Side-chain swaps in an antibody against the PpiC domain of SurA

The target was the PpiC domain of SurA from Shewanella sp., a chaperone for bacterial outer-membrane proteins. The starting antibody Fv was modelled against a helical stretch and the neighbouring strands and loops.

Target sequence: DVEYQIGHILIDVPNNPNSEQLEASSKRANAVLERLKSGEDFRRTAIASSSGPKALEGGIWDYMNINEMPTLFAEVINGAKKGDIIGPIKSGAGFHIIKIMD

Starting antibody: VH: QVQLVQSGAEVKKPGSSVKVSCKASGYTFTRSAINWVRQAPGQGLEWMGRIFIKKGNTDYNGKFKGRVTITADKSTSTAYMELSSLRSEDTAVYYCARLTLISPGDYYWGQGTLVTVSS VL: DIVMTQTPLSLPVTPGEPASISCRSSKSLNGMELVLDQYWYLQKPGQSPQLLIYQISDRFSGVPDRFSGSGSGTDFTLKISRVEAEDVGVYYCAQNEFLPLTFGGGTKVEIK

Predicted structure:
């Protein structure tokens, strides 16, 4: 019953990354997170930095029920409030940054 | 240190209900979902459902057709799983578990609770 | 529901030798094109399952580097480069991306 609209940024990692590659991607993700927390516009940041779906549209997803989201995302966004910026969250695809849009 | 400590073994008759508890410690209880997984003797693992503690919302495996109810008590940091209309094939070890990594040390299984359903 | 099919079901091993376990999902585990949520667990005799590998290839804290995971899409592999006596137990692959969460049938590794 709980629906969210999220903004999503992916900072990807190479396939089968070594520790150096993971560290580099992690640093890029943290830099993006710092820019967002300092007030940078999320949509513009996603266009500039995201490798994820909808990146060129500002990273904004359609409204989804929490149980329709990947479990990793569902766990971290459940109970979050509009405007919250969460991340970086690691997955096999890379590092994710999520903003609760609505 | 994170711990999930479950209630003790139970022997039940067919048609009755069982309620297994799972006491969490060593972390902020409301931060993470609690999952329930069972394992029949000599068999694999079967996910039953989960509860997101903060808002209390649940997801269930439809295989159980509404027989499972998962709840939590924030004041005691305890999650519960109740399985009704017990059948002999519900004989299993029931585990509570945190199954999603959010921070270091977040992943744990409880010790398991044997529920034996005998006719 | 996503079916996770493990092979072999039983794997007798000699200590010091390599071992390999395969897992195939009935649906690609690329998530919503973003999240790869395939895990490996070990259940040692008399114990609860413990996490070995998460997100296909990442070792959980404290897991020896003789364990490695790989794969993509529908095909996933757990390898043990040199099996030790303490590695006996049942290995399960799992997907934690789509509800319901599902596990493979298990692979029993034992010393022959």
């Amino acid at each position: 019953d709980v629906e969210y609209q999220i903004g999503h940024i992916l900072i990807d990692v190479p396939n089968n990354p070594n520790s150096e590659q993971l560290e580099a991607s992690s640093k890029r993700a943290n830099a993006v997170l710092e820019r967002l927390k300092s007030g940078e516009d999320f949509r513009r940041t996603a266009i500039a930095s995201s490798s994820g779906p909808k990146a060129l549209e500002g990273g904004i997803w359609d409204y989804m029920n929490i149980n329709e989201m990947p479990t990793l995302f569902a766990e971290v966004i459940n109970g979050a409030k509009k405007g919250d910026i969460i991340g970086p969250i690691k997955s096999g695809a890379g590092f994710h940054i999520i903003k609760i849009m609505d | 240190q994170v711990q999930l400590v479950q209630s003790g073994a139970e022997v039940k008759k067919p048609g009755s209900s069982v309620k297994v508890s799972c006491k969490a410690s060593g972390y902020t209880f409301t931060r993470s979902a609690i999952n329930w997984v069972r394992q029949a003797p000599g068999q694999g693992l079967e996910w039953m459902g989960r509860i997101f503690i903060k808002k209390g919302n649940t997801d269930y495996n439809g295989k159980f057709k509404g027989r499972v109810t998962i709840t939590a008590d924030k004041s005691t940091s305890t999650a519960y799983m109740e399985l009704s209309s017990l059948r002999s094939e519900d004989t299993a070890v029931y585990y509570c578990a945190r199954l999603t990594l959010i921070s270091p040390g977040d992943y744990y299984w409880g010790q398991g609770t044997l529920v034996t359903v005998s006719s | 529901d996503i079916v996770m099919t493990q092979t072999p079901l039983s794997l007798p091993v000699t200590p010091g030798e390599p071992a390999s376990i395969s897992c195939r999902s009935s649906k690609s585990l690329n998530g919503m094109e973003l999240v790869l949520d395939q895990y490996w667990y070990l259940q040692k005799p008399g114990q609860s399952p413990q996490l070995l590998i998460y997100q296909i290839s990442d070792r959980f804290s404290g897991v020896p580097d003789r364990f490695s995971g790989s794969g993509s899409g529908t095909d996933f592999t757990l390898k043990i480069s040199r099996v030790e006596a303490e590695d006996v137990g049942v290995y399960y692959c799992a997907q934690n991306e789509f509800l319901p969460l599902t596990f493979g049938g298990g692979t029993k590794v034992e010393i022959k």

All structures and binding effects described here were computed, and none was measured. Numbering runs sequentially along each chain, without an antibody scheme. Each candidate was built from and compared with the best design so far, called the reference.

1. The first candidate swapped heavy-chain Phe52 to Ser and Lys54 to Asn, both in CDR-H2. Phe52 had rested against target Ala74, Glu75 and Asn78, while Lys54 grazed target Gly79. The pair was expected to hurt and was dropped. No reliable pose emerged, though serine may have been too small to replace the ring.

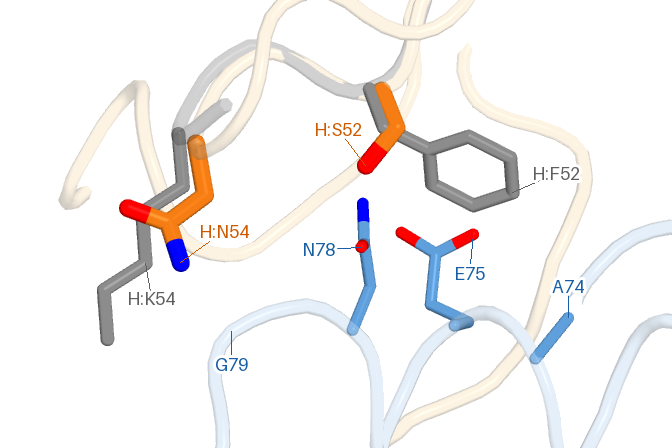
Heavy-chain Phe52 to Ser and Lys54 to Asn are overlaid on the earlier pose, with old side chains gray, new ones orange and target Ala74, Glu75, Asn78 and Gly79 blue. Throughout, dashed lines are the polar contacts of just the one model drawn; only those that persist from model to model count as bonds in the text.

2. Starting from those same contacts, heavy-chain Phe52 went to Leu and Lys54 to Gly. Predicted to bind more tightly, this candidate became the reference. Leu52 touched target Ile66, Glu75 and Asn78, and the heavy-chain Lys55 backbone gained a hydrogen bond to Asn78, although three other hydrogen bonds disappeared. Leucine may have fitted the helical surface better, or glycine may have let the loop adjust.

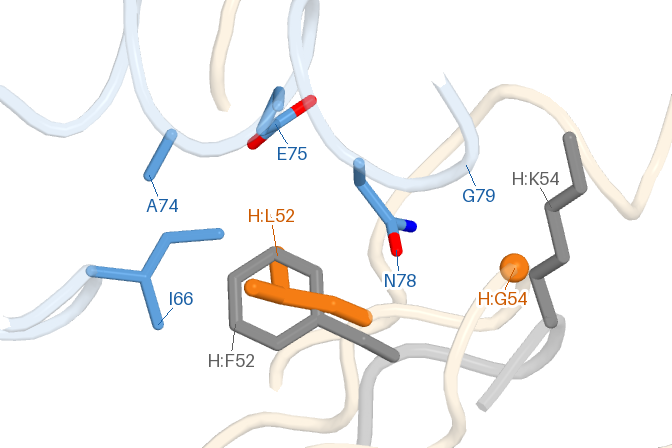
Heavy-chain Phe52 to Leu and Lys54 to Gly appear beside target Ile66, Ala74, Glu75, Asn78 and Gly79.

3. Next came heavy-chain Gly54 to Arg and light-chain Asp37 to Ser. Gly54 had brushed target Asn78, and Asp37 had no lasting target contact. Binding was predicted to be much weaker, so the reference stayed. With no dependable pose, the contacts offered no explanation.

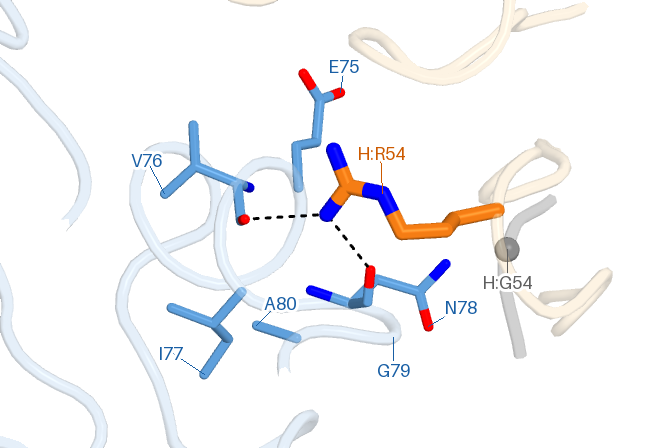
Heavy-chain Gly54 to Arg is shown with target Glu75 through Ala80.

4. Light-chain Leu36 to Arg was paired with light-chain Leu101 to Phe. Leu36 had lain against target Gly92 and Ala93, while Leu101 just reached target Thr71. These swaps were expected to hurt and were discarded. The complex could not be modelled confidently, but a long, charged arginine may have suited those small loop residues poorly.

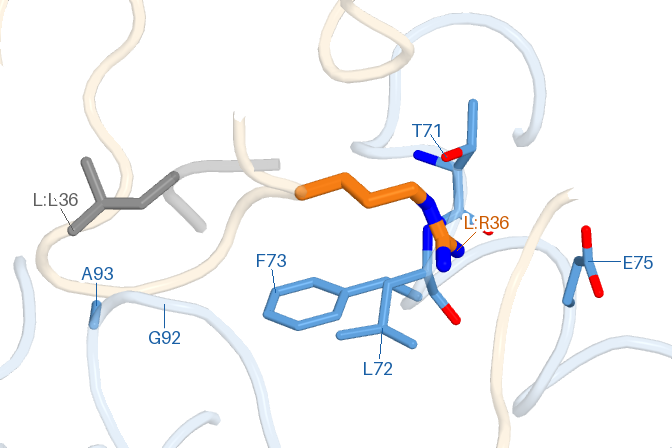
Light-chain Leu36 to Arg is overlaid on the earlier pose, with target residues including Leu72, Gly92 and Ala93.

5. Heavy-chain Arg31 to Thr and Ser103 to Asn changed two residues that lacked steady target contacts. The pair was expected to help and was carried forward. Thr31 lightly touched target Glu75 and Asn78, while Asn103 still had no steady partner. Elsewhere in the heavy chain, the Gly54 backbone bonded to target Asn78, Lys55 reached target Ile77, and Ile102 met target Glu75. The benefit may therefore have come indirectly, through loop positioning.

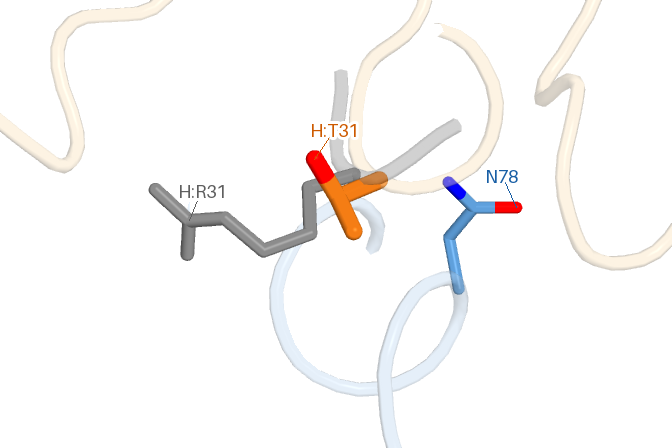
Heavy-chain Arg31 to Thr is drawn with target Asn78.

6. This candidate combined heavy-chain Thr100 to Glu with light-chain Leu101 to Arg. Thr100, in CDR-H3, had sat against target Leu72 and Glu75, and Leu101 had skimmed target Thr71. It was predicted to bind far more weakly and was set aside. No trustworthy pose resulted, but repulsion between the new glutamate and target Glu75 was a plausible cause.

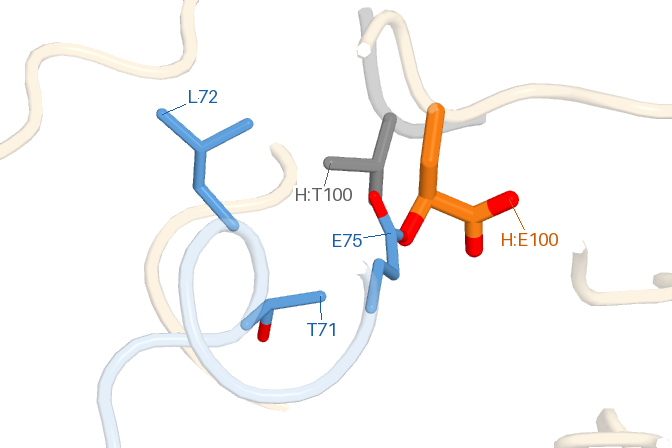
Heavy-chain Thr100 to Glu appears with target Thr71, Leu72 and Glu75.

7. Heavy-chain Gly54 to Lys came with heavy-chain Lys55 to Ile. Both old residues had made backbone hydrogen bonds to target Asn78, and Lys55 had also touched target Ile77 and bonded to the Ala80 backbone. Tighter predicted binding made this the reference. Lys54 lay against target Gly79, while Ile55 kept its backbone bond and reached target Val2. Heavy-chain Arg50 gained a hydrogen bond to target Asn67 as heavy-chain Asp59 lost one. Isoleucine may have suited this partly nonpolar edge, though neither swap was tested alone.

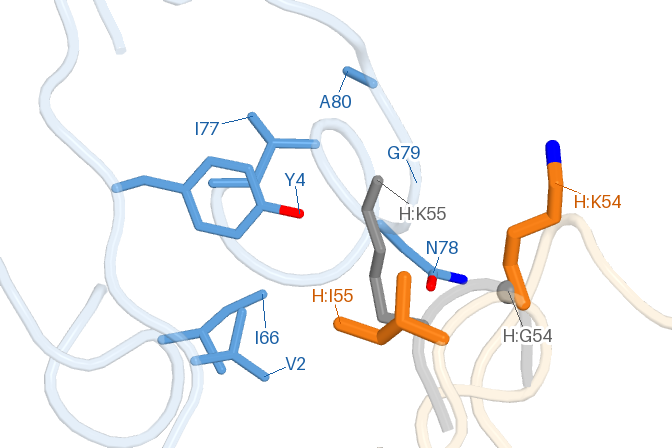
Heavy-chain Gly54 to Lys and Lys55 to Ile are shown with target residues including Val2, Tyr4, Asn78 and Gly79.

8. The swaps here were heavy-chain Arg50 to Gly and Leu52 to Met. Arg50 had bonded to target Asn67, and Leu52 had nestled against target Ile66, Ala74 and Glu75. Together they were expected to hurt badly, and neither was kept. Gly50 made no steady contact, although heavy-chain Asn57 picked up a bond to target Asn67, and Met52 traded target Glu75 for Asn78. Losing arginine's reach, leucine's shape or both probably loosened the fit.

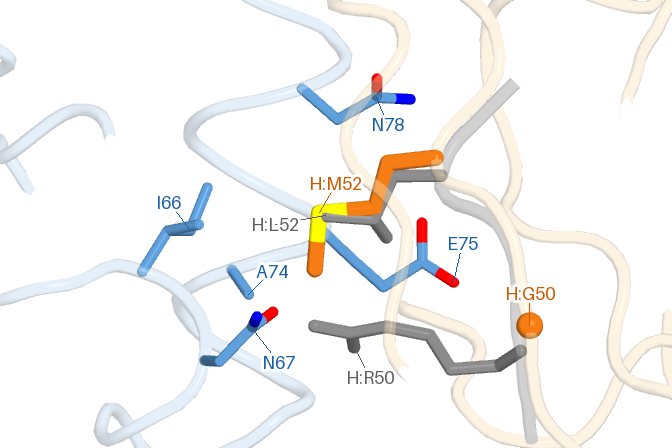
Heavy-chain Arg50 to Gly and Leu52 to Met appear with target Ile66, Asn67, Ala74, Glu75 and Asn78.

9. Heavy-chain Leu52 to Val was tried with light-chain Leu36 to Tyr. The first leucine had covered target Ile66, Ala74 and Glu75, the second target Gly92 and Ala93. The reference held, since predicted binding was far weaker. The pose was uncertain, but valine may have been too short or tyrosine too bulky.

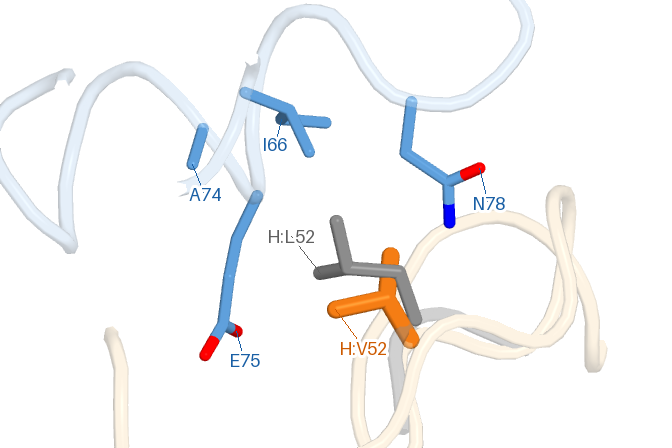
Heavy-chain Leu52 to Val is drawn with target Ile66, Ala74, Glu75 and Asn78.

10. Heavy-chain Leu52 to Phe restored the original ring at that helical patch, while heavy-chain Ile102 to Thr altered a contact with target Val76. The candidate was predicted to bind much more weakly and was dropped. It gave no reliable pose. The ring may have fitted less well than leucine, and threonine offered less nonpolar surface to the target's valine.

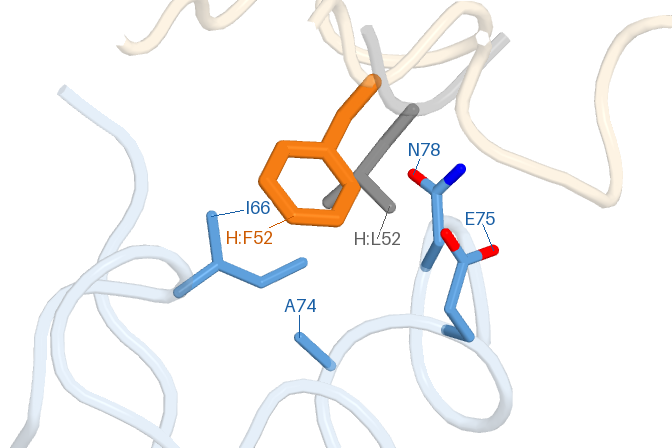
Heavy-chain Leu52 to Phe is shown beside target Ile66, Ala74, Glu75 and Asn78.

11. Another candidate joined heavy-chain Leu52 to Gln, again facing target Ile66, Ala74 and Glu75, with light-chain Asp58 to Glu. Asp58 had formed a salt bridge with target Lys90. The combination was expected to hurt greatly and was not adopted. Its placement was unresolved, but a polar amide may have suited the patch poorly, or the longer acid may have strained the bridge.

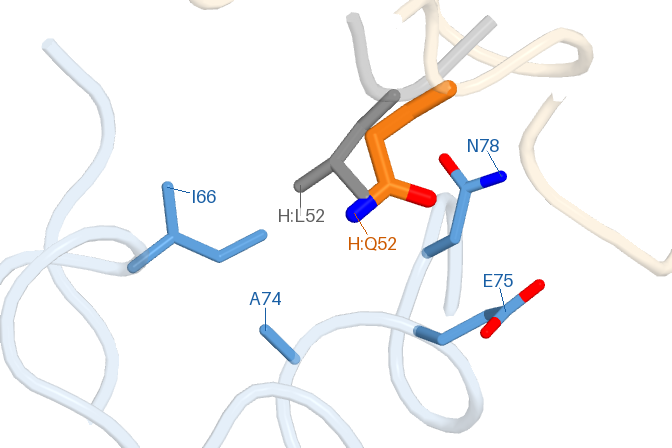
Heavy-chain Leu52 to Gln appears with target Ile66, Ala74, Glu75 and Asn78.

12. A single swap, light-chain Met32 to Pro, changed a CDR-L1 residue that had grazed target Pro53. Predicted binding was about the same, so methionine stayed. Pro32 sat more fully against Pro53, while contact with target Trp61 passed from light-chain Leu34 to Glu33. The loop seemed to have exchanged contacts without a net gain.

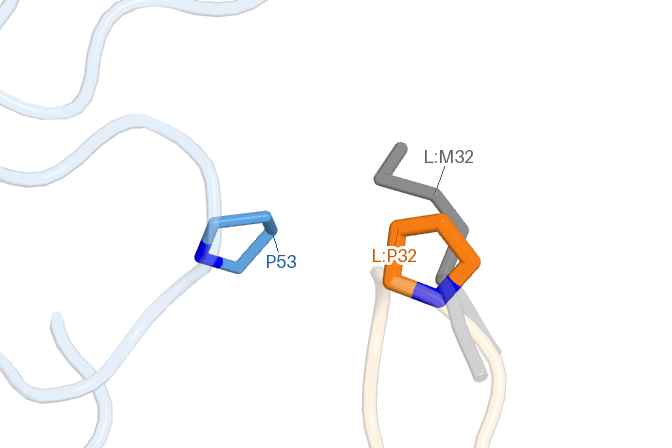
Light-chain Met32 to Pro is drawn with target Pro53.

13. Heavy-chain Leu52 to Gly, at the same helical patch, was combined with light-chain Leu34 to Ile. Leu34 had touched target His8, Pro53 and Trp61, and its backbone had bonded to target Ser91. Far weaker binding was predicted, leaving the reference unchanged. No clear pose was found. Glycine probably left a gap, and isoleucine's branching near the backbone may have disturbed the light-chain loop.

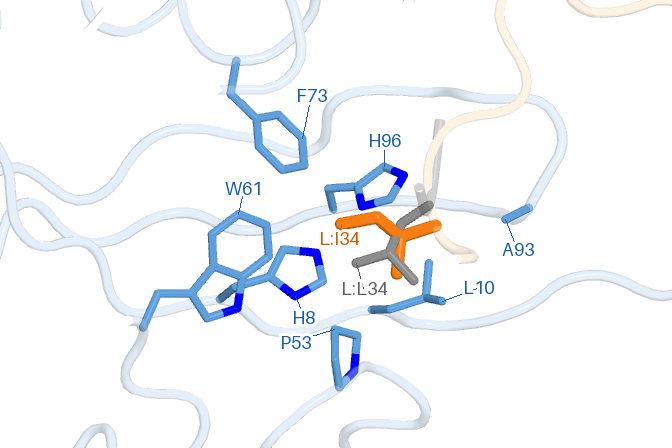
Light-chain Leu34 to Ile is shown among target residues including His8, Pro53 and Trp61.

14. Light-chain Glu33 to Ile replaced a residue with no steady target contact. This swap was expected to help and entered the reference. Ile33 settled against target Pro70, while heavy-chain Leu52 regained target Asn78 and heavy-chain Ile55 left target Val2. Made alone, the swap earned the credit, probably because it set a nonpolar side chain against the proline ring.

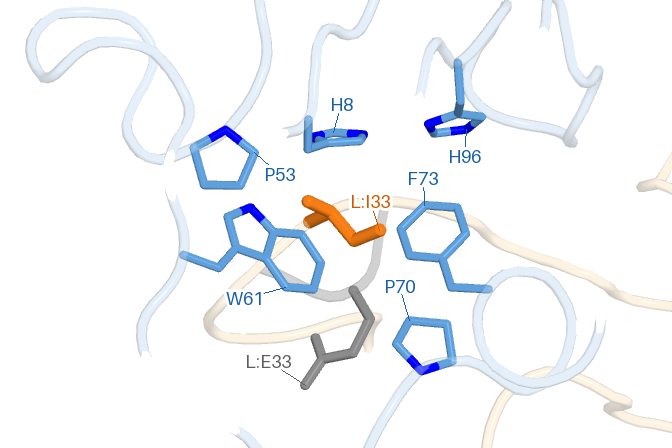
Light-chain Glu33 to Ile appears with target residues including Trp61, Pro70 and Phe73.

15. Light-chain Gln55 to Glu and Leu99 to Met followed. Gln55 had hydrogen-bonded to both the backbone and side chain of target Lys90, and Leu99 had touched target Asn67 and Thr71. Predicted to bind more weakly, the candidate was discarded. Glu55 formed a salt bridge with Lys90 but lost the backbone bond, and Met99 kept only Thr71. Glutamate lacks glutamine's hydrogen-bond donor, which may have mattered more than the added charge pair.

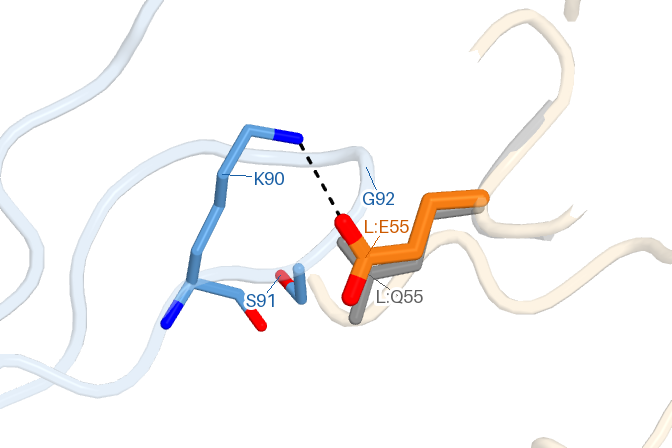
Light-chain Gln55 to Glu is drawn with target Lys90, Ser91 and Gly92.

16. Heavy-chain Leu52 to Ile accompanied heavy-chain Ile55 to Val. Leu52 had contacted target Ile66, Ala74, Glu75 and Asn78, while Ile55 had touched target Tyr4 and bonded through its backbone to Asn78. The pair was expected to hurt severely and was dropped. Without a dependable pose, altered branching and shorter reach were only possible explanations.

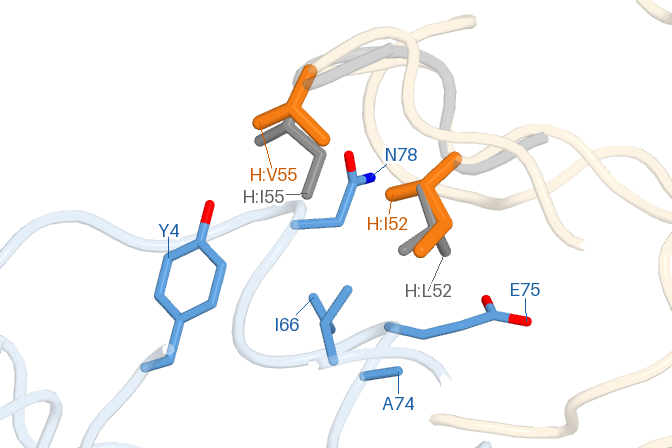
Heavy-chain Leu52 to Ile and Ile55 to Val are overlaid on the earlier pose with target Tyr4, Ile66, Ala74, Glu75 and Asn78.

The best design was candidate 14, predicted to bind far more tightly than the start, with a confidently modelled interface. It carried heavy-chain Arg31 to Thr, Phe52 to Leu, Lys55 to Ile and Ser103 to Asn, plus light-chain Glu33 to Ile. Heavy-chain position 54 had returned to lysine.

Final antibody: VH: QVQLVQSGAEVKKPGSSVKVSCKASGYTFTTSAINWVRQAPGQGLEWMGRILIKIGNTDYNGKFKGRVTITADKSTSTAYMELSSLRSEDTAVYYCARLTLINPGDYYWGQGTLVTVSS VL: DIVMTQTPLSLPVTPGEPASISCRSSKSLNGMILVLDQYWYLQKPGQSPQLLIYQISDRFSGVPDRFSGSGSGTDFTLKISRVEAEDVGVYYCAQNEFLPLTFGGGTKVEIK

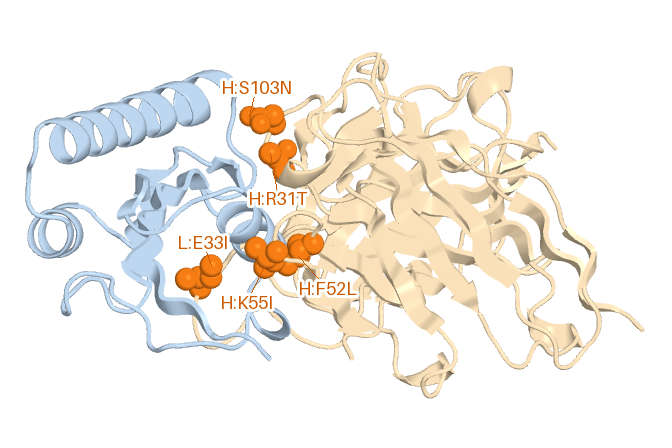
The whole final complex shows the target in pale blue and the antibody in pale orange, with side chains that differ from the start as orange spheres.

Against this target, the predictions favored well-shaped nonpolar side chains: heavy-chain Leu52 on the patch around target Ile66 and Ala74, heavy-chain Ile55 by target Tyr4, heavy-chain Ile102 on target Val76, and light-chain Ile33 on target Pro70. They also favored keeping the polar partners: heavy-chain Arg50 for target Asn67, heavy-chain Thr100 for target Glu75, the CDR-H2 backbone for target Asn78, and light-chain Gln55 and Asp58 for target Lys90. They disfavored every tested replacement of heavy-chain Leu52, an acid beside target Glu75, and large residues at light-chain position 36. Apart from light-chain Ile33, these preferences rested on paired swaps and modelled contacts, so each position's own share remained uncertain.